# Design review: an antibody Fv against a desulfoferrodoxin domain protein

The target was a bacterial desulfoferrodoxin ferrous iron-binding domain-containing protein.

Target sequence: MVEVIASCDTCEDTDLICCGEPMVLLEAKTADQGKEKHVPVVEKQDGGYLVKVGDVPHPMIEKHWITFIELRTKDAVYRKYLHPDQEPQAFFATEEEIVEVVSYCNIHGLWVA

Starting Fv, numbered sequentially along each chain: VH: QVQLKESGPGLVAPSQSLSITCTVSGFSLSEYAVNWVRQPPGKGLEWLGMIGEYGIANYNSALKSRLSISKDNSKSQVFLKMNSLHTDDTARYYCARGSYSTPAYWGQGTTLTVSS VL: DIQMTQSPASLSASVGETVTITCRASGNVHLFLAWYQQKQGKSPQLLVYYADYLADGVPSRFSGSGSGTQYSLKINSLQPEDFGSYYCQHLYKPPRTFGGGTKLEIK

The predicted pose of the binder on its target:
């Protein structure tokens, strides 16, 4: 997975290439499909936000788990990486207004709320 | 290698308080939840409570008024405290790492006898 | 709180038989259901997690199944080392309660 942090407005766009093939831009999904819940849910807590994936916990097993959760604000991106056997959640110690929250499942891709 | 080990007083008088320590190694308490489970002699398993990676504890509803679970991440220790002990609190007490998917790693347990 | 009702409480079977133990939850546990084996004097050992995944080193004669509020553990071709106690536990929202247990005795 590659994230483009910044690009140049005056530069020509070029495809990112991996193993001789153009990479495909992931579109974040916004509505749950299938068995597992992936759309992140935010709970306001003292001193920050608890972001859960999802309103029913996603499995956190070897070979199928939520690999990271992000909280995005106007001025910052906070990312917490997760491992199997952890809770599918992350706490972010900030009072900043949330712009969006993101989750990534190693099997089912990128999800946003 | 993930390991958990319980240590406690062994024998306590009724109405006294219990303190059991779970010492962990091979993982960080800031990343994984720890559960407490007990088993009275000849009986089944009873979930007592848990403490999450961010320090939030949840308790068995029937025991909530008497239980306190805390931890010290820097010492790799989780603490179970229980007040106002009764003889029916006599059990083997376990700590276990796991959360939503399973308590996959269990300690050996430590026996508590509540007797005068 | 979600309560687990496990049945049967005790079971006798012969080597080579197939047995099934069941757990019913008082509310949906969304596949967050584990099965444990406990030999006398030992800590519980994980057999099955997330309803139907075998833990490492568990023989394939063990299998889990179910969804929603109904779950089962099946032991095919029962072996002498399979006697002991079996427990289910839901791992959904706390409190993460256990079933009452099943004592499996070999005839």
């Amino acid at each position: 997975m590659v994230e483009v942090i910044a690009s140049c407005d005056t530069c020509e766009d070029t495809d990112l290439i991996c193993c001789g093939e153009p990479m495909v831009l992931l579109e974040a999904k916004t509505a749950d499909q299938g068995k597992e819940k992936h759309v992140p849910v935010v709970e306001k807590q003292d001193g920050g936000y608890l972001v859960k994936v999802g309103d029913v916990p996603h499995p956190m097993i070897e070979k199928h788990w939520i690999t990271f959760i992000e909280l995005r604000t106007k001025d910052a991106v906070y990312r917490k990486y997760l491992h199997p056997d952890q809770e599918p959640q992350a706490f972010f110690a900030t009072e900043e207004e949330i712009v969006e929250v993101v989750s990534y499942c190693n099997i089912h891709g990128l999800w946003v709320a | 290698q993930v390991q958990l080990k319980e240590s406690g007083p062994g024998l306590v008088a009724p109405s006294q308080s219990l303190s059991i320590t779970c010492t962990v190694s091979g993982f960080s308490l800031s990343e994984y939840a720890v559960n407490w489970v007990r088993q009275p002699p000849g009986k089944g398993l009873e979930w007592l409570g848990m403490i999450g990676e961010y320090g939030i504890a949840n308790y068995n509803s029937a025991l909530k008024s008497r239980l306190s679970i805390s931890k010290d991440n820097s010492k790799s220790q989780v603490f179970l405290k229980m007040n106002s002990l009764h003889t029916d609190d006599t059990a083997r007490y376990y700590c276990a790492r796991g959360s939503y998917s399973t308590p996959a790693y269990w300690g050996q347990g430590t026996t508590l006898t509540v007797s005068s | 709180d979600i309560q687990m009702t496990q049945s049967p409480a005790s079971l006798s079977a012969s080597v080579g038989e197939t047995v099934t133990i069941t757990c019913r939850a008082s509310g949906n546990v969304h596949l967050f259901l584990a099965w444990y084996q406990q030999k006398q004097g030992k800590s519980p050992q994980l057999l099955v997690y997330y309803a139907d995944y075998l833990a490492d080193g568990v023989p394939s004669r063990f299998s889990g199944s179910g969804s929603g509020t109904q779950y089962s553990l099946k032991i095919n071709s029962l072996q002498p080392e399979d006697f002991g106690s079996y427990y289910c536990q839901h791992l959904y929202k706390p409190p993460r309660t256990f079933g009452g247990g099943t004592k499996l005795e070999i005839k």

Every structure and binding outcome here came from computation, and none was measured experimentally.

## Step 1: VH Tyr100→Arg

With VH Tyr100→Arg, binding was expected to fall far below that of the starting design. The tyrosine, in CDR-H3, had rested against target Pro88, while the arginine variant could not be placed reliably. Losing that ring contact was one possible cost, but the contacts did not establish a cause. Tyrosine stayed.

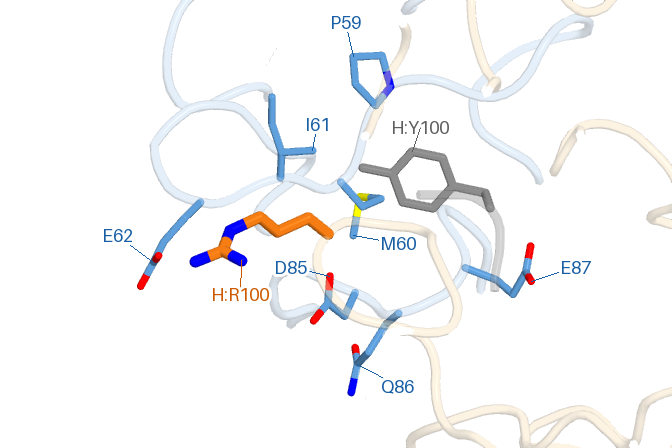
VH Tyr100→Arg laid onto the earlier pose, with the old side chain gray, the new one orange and target residues, including Asp85 and Glu87, blue. These views use one predicted model apiece and draw its polar contacts as dashes; the text counts only contacts that most of the models share.

## Step 2: VL Arg96→Leu

VL Arg96→Leu was a predicted downgrade to binding. This CDR-L3 arginine had formed a salt bridge with target Glu87, which an uncharged leucine cannot do. No dependable pose emerged, so the lost charge pair was only the likely explanation. The mutation was dropped.

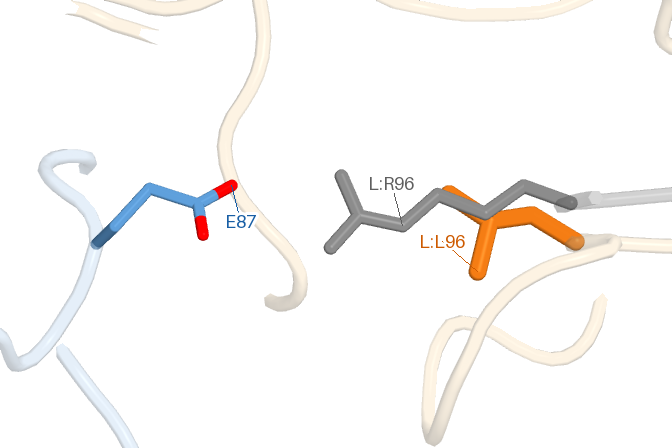
VL Arg96→Leu beside target Glu87.

## Step 3: VL Tyr53→Arg

Following VL Tyr53→Arg, the target was predicted to be bound far worse than by the running best. The CDR-L2 tyrosine had lain against target Ile61, and the variant's placement was uncertain. A flexible, charged side chain probably covered that hydrophobic residue less well than the ring, which was kept.

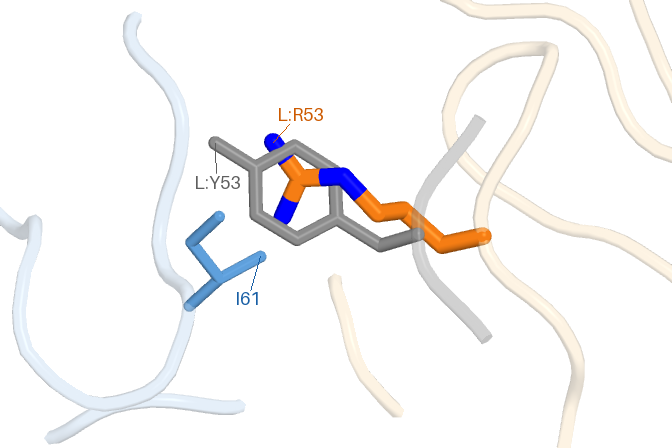
VL Tyr53→Arg beside target Ile61.

## Step 4: VH Tyr100→Gly

Once VH Tyr100→Gly was made, binding was expected to stay about level with the running best. Packing against target Pro88 gave way to a hydrogen bond from the glycine backbone to target Glu87. VH Ser99, VH Ser101 and VL Tyr50 gained contact with target Gln86, Met60 and Ile61, respectively, while VH Glu53 stopped packing against target Glu87. These shifts may have offset the missing ring, which appeared dispensable. Glycine was not adopted.

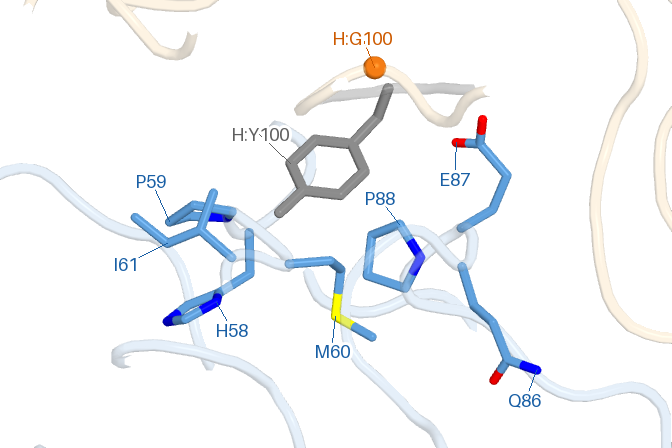
VH Tyr100→Gly with target Met60, Ile61, Gln86, Glu87 and Pro88.

## Step 5: VL Tyr49→Leu

VL Tyr49→Leu amounted to a downgrade in modelled binding. This framework tyrosine had also touched target Ile61, and the leucine variant gave no trustworthy pose. Hydrophobic character alone was apparently insufficient, suggesting that shape or surroundings mattered. The running best was unchanged.

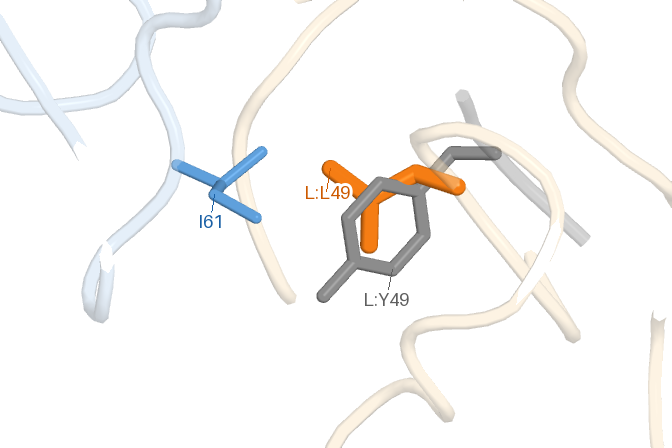
VL Tyr49→Leu next to target Ile61.

## Step 6: VH Ser101→Arg

After VH Ser101→Arg, the target was expected to be held far more weakly than by the running best. The small CDR-H3 serine had only grazed target Met60 and Ile61. Arginine may have crowded the loop or put charge beside these nonpolar residues, though no reliable pose was available to show it. Serine remained.

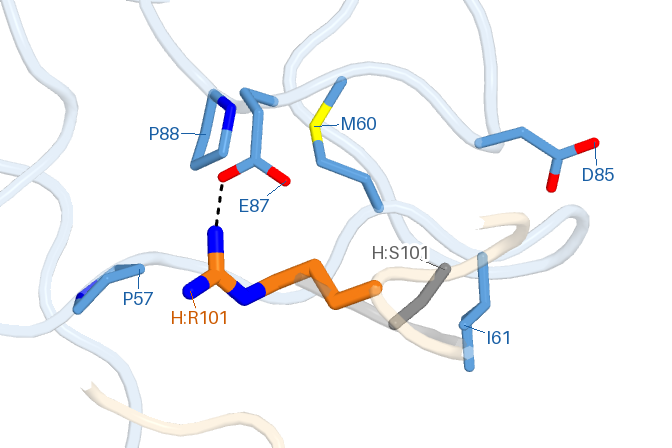
VH Ser101→Arg with target Met60, Ile61, Asp85 and Glu87.

## Step 7: VH Tyr100→Phe

With VH Tyr100→Phe, predicted binding stayed roughly level with the running best. Phenylalanine kept the contact with target Pro88 and also reached target Pro57 and Glu87, while VH Ser101 settled against target Met60. The hydroxyl seemed unnecessary here, yet the extra packing brought no clear gain, and the mutation was set aside.

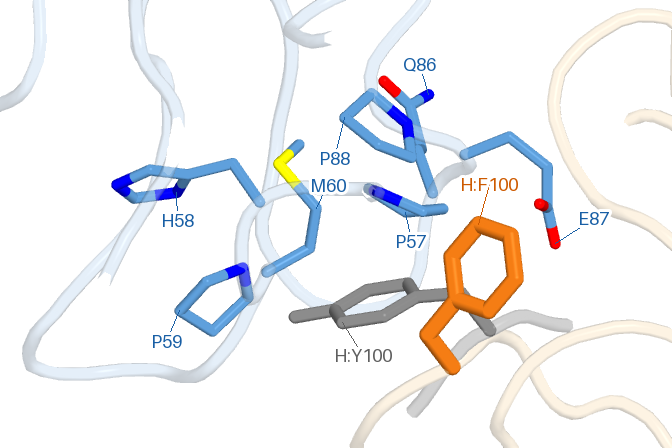
VH Tyr100→Phe among target Pro57, Met60, Glu87 and Pro88.

## Step 8: VH Tyr54→Trp

VH Tyr54→Trp was a large predicted downgrade. The CDR-H2 tyrosine had covered target strand residues Ala90 and Phe91 and hydrogen bonded to the latter's backbone. Tryptophan is bulkier and lacks the hydroxyl, so it plausibly disrupted both interactions, although its placement was unresolved. Tyrosine was retained.

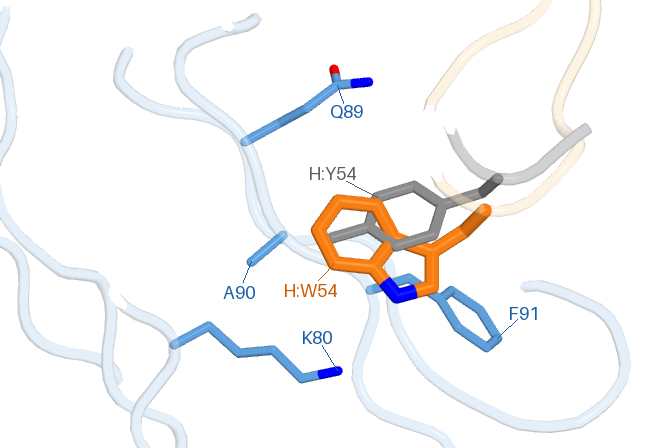
VH Tyr54→Trp with target Lys80, Gln89, Ala90 and Phe91.

## Step 9: VL His30→Leu

Following VL His30→Leu, the target was predicted to be bound worse than by the running best. The CDR-L1 histidine had leaned on target Val56, and the variant had no convincing pose. Although leucine ordinarily pairs well with valine, a flat ring or some polarity may have suited this spot better. Histidine stayed.

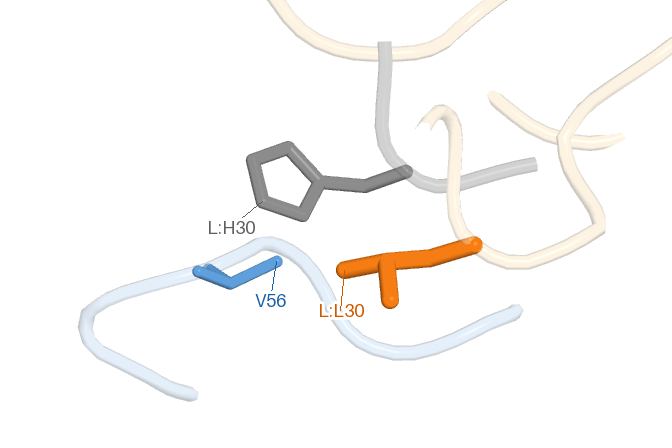
VL His30→Leu beside target Val56.

## Step 10: VH Pro103→Arg

Once VH Pro103→Arg was introduced, binding was expected to increase relative to the running best. Neither residue at this CDR-H3 position made lasting contact with the target. Elsewhere, VH Tyr100 left target Pro88 to pack against target Asp85 and bond to it through its own backbone. VL Tyr50 gained packing with target Ile61, and VH Glu53 lost its packing with target Glu87.

The benefit was presumably indirect: removing proline may have freed the loop, or the positive charge may have complemented an acidic surface. This variant became the running best.

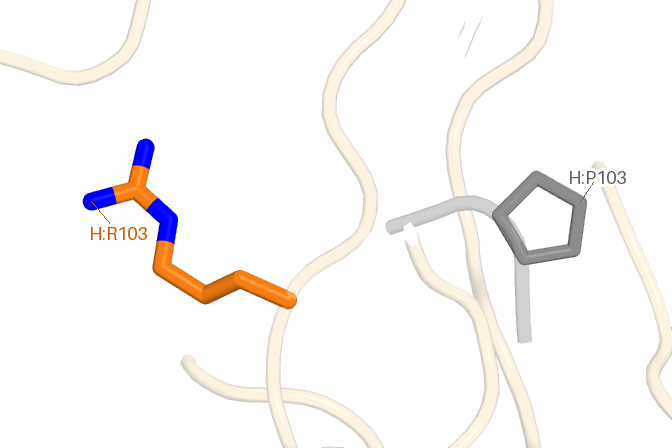
VH Pro103→Arg, with the old binder laid onto the new pose and no target residue near enough to draw.

## Step 11: VL His30→Tyr

VL His30→Tyr was essentially neutral for predicted binding. Tyrosine met target Val56 just as histidine had. Together with the leucine result, this suggested that either polar aromatic ring could serve. The mutation was not carried forward.

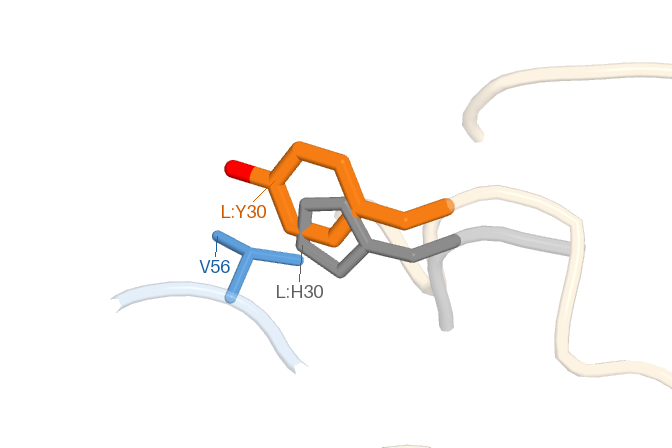
VL His30→Tyr next to target Val56.

## Step 12: VH Ser101→Thr

After VH Ser101→Thr, the target was expected to be bound about as well as by the running best. Serine by now sat against target Glu62 and Asp85. Threonine hydrogen bonded to the former and still packed against the latter. A small hydroxyl side chain seemed acceptable where arginine had not been, but serine was kept.

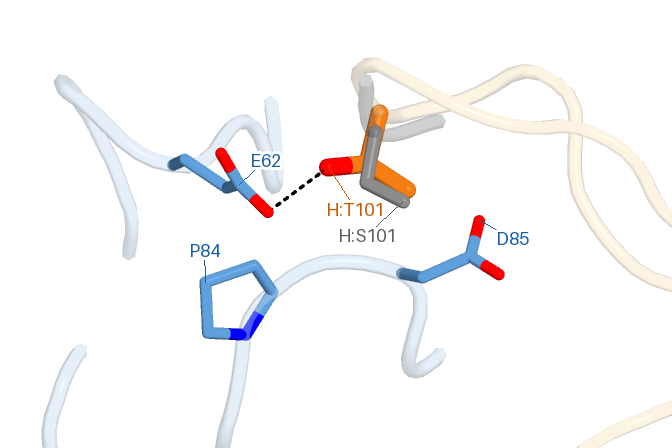
VH Ser101→Thr with target Glu62, Pro84 and Asp85.

## Step 13: VH Glu53→Leu

With VH Glu53→Leu, binding was expected to drop sharply relative to the running best. This CDR-H2 glutamate had only brushed target Glu87 and Gln89, and the variant could not be positioned with confidence. Such light contacts did not explain so large a loss, though leucine may have been ill suited to the polar surroundings. Glutamate remained.

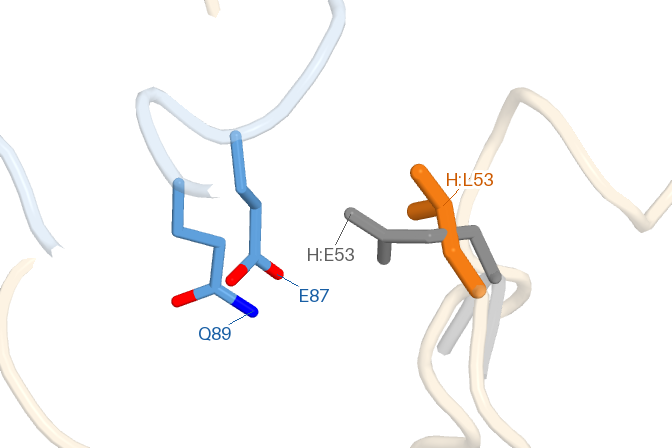
VH Glu53→Leu near target Glu87 and Gln89.

## Step 14: VL Phe32→His

VL Phe32→His was a predicted upgrade to binding. The CDR-L1 phenylalanine had contacted target Pro57 and Pro59. Histidine gave up the second proline but stayed against the first and hydrogen bonded to its backbone. A ring able to donate a hydrogen bond probably suited that carbonyl better than a nonpolar one. The mutation joined VH Arg103 in the running best.

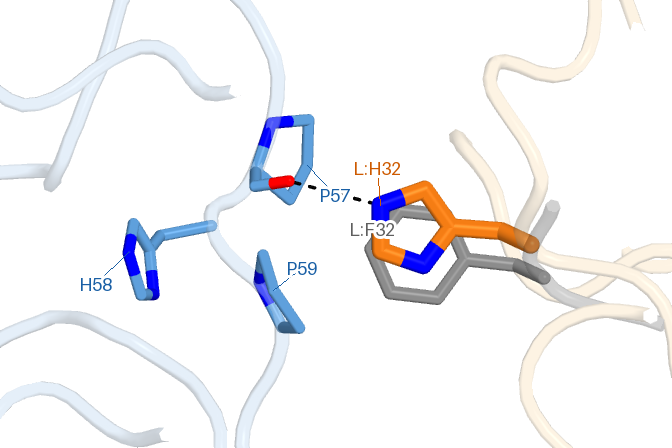
VL Phe32→His with target Pro57, His58 and Pro59.

## Step 15: VH Tyr100→Arg

Following VH Tyr100→Arg on this background, the target was predicted to be bound better than by the running best. Arginine preserved the backbone hydrogen bond and packing with target Asp85, and replaced tyrosine's packing and hydrogen bond at target Glu87 with a salt bridge. VH Glu53 gained a hydrogen bond to target Gln89. VH Ser101 bonded to the backbone of target Glu62 and, through its own backbone, to target Asp85.

The same mutation had fared very badly in step 1. VH Pro103→Arg may since have repositioned the loop for charge pairing, although VL Phe32→His was also present and their roles were not separated. The arginine was carried forward.

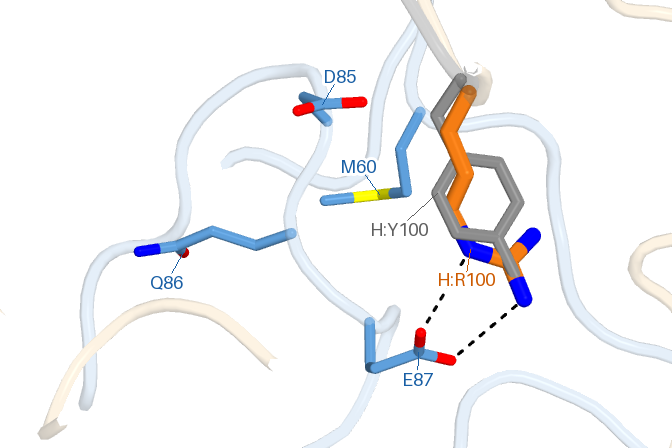
VH Tyr100→Arg with target Met60, Asp85, Gln86 and Glu87.

## Step 16: VL His30→Tyr

When VL His30→Tyr was tried on the updated design, binding was again expected to stay about level. Both rings rested on target Val56, so the intervening mutations had apparently left this position's preferences alone. Histidine was retained.

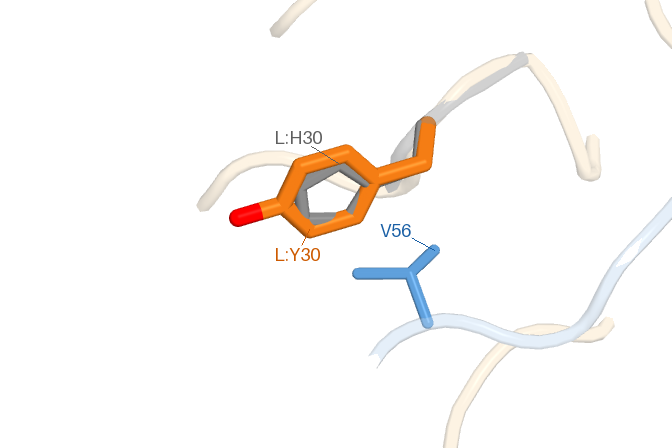
VL His30→Tyr alongside target Val56.

## Step 17: VL Tyr49→Ile

VL Tyr49→Ile counted as an upgrade in modelled binding. Isoleucine maintained the contact with target Ile61. VH Arg100 gained packing against target Pro57 and Glu87. At target Glu62, the hydrogen bond from VH Ser101 moved from backbone to side chain, and packing by VH Thr102 was lost.

The compact, beta-branched residue may have let CDR-H3 settle differently. Leucine had been tried on an earlier background, so its poorer result could have reflected either shape or context. Isoleucine was adopted.

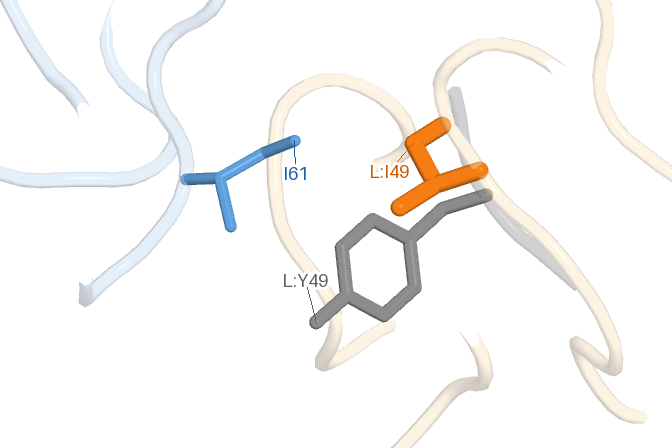
VL Tyr49→Ile beside target Ile61.

## The final design and what the predictions favored

The best design combined VH Tyr100→Arg, VH Pro103→Arg, VL Phe32→His and VL Tyr49→Ile. It was predicted to bind far better than the start, with a confidently modelled interface.

Final Fv: VH: QVQLKESGPGLVAPSQSLSITCTVSGFSLSEYAVNWVRQPPGKGLEWLGMIGEYGIANYNSALKSRLSISKDNSKSQVFLKMNSLHTDDTARYYCARGSRSTRAYWGQGTTLTVSS VL: DIQMTQSPASLSASVGETVTITCRASGNVHLHLAWYQQKQGKSPQLLVIYADYLADGVPSRFSGSGSGTQYSLKINSLQPEDFGSYYCQHLYKPPRTFGGGTKLEIK

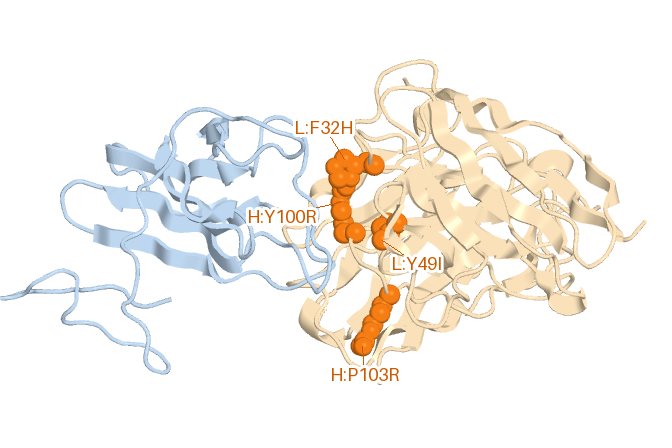
The whole final complex, with the target pale blue, the binder pale orange and the side chains that differ from the start as orange spheres.

At the target's acidic loops, the predictions favored positive charge and hydrogen bonds. VH Arg97 paired with target Asp85, which the backbone of VH residues 98 to 101 also held, while VH Arg100 and VL Arg96 paired with target Glu87. Arginine at VH 100 helped only once VH Arg103 and VL His32 were present. The small hydroxyl side chains of VH Ser101 and Thr102 bonded to target Glu62.

At the nonpolar stretch from target Val56 to Ile61, they favored histidine or tyrosine at VL 30, a hydrogen-bonding histidine at VL 32, isoleucine at VL 49 and tyrosine at VL 53. Along the target strand, they favored VH Glu53 by Gln89 and VH Tyr54 by Phe91.

The predictions argued against arginine at VH 101 or VL 53, tryptophan at VH 54, and leucine at VH 53, VL 30, VL 49 or VL 96, each on the one background where it was tried.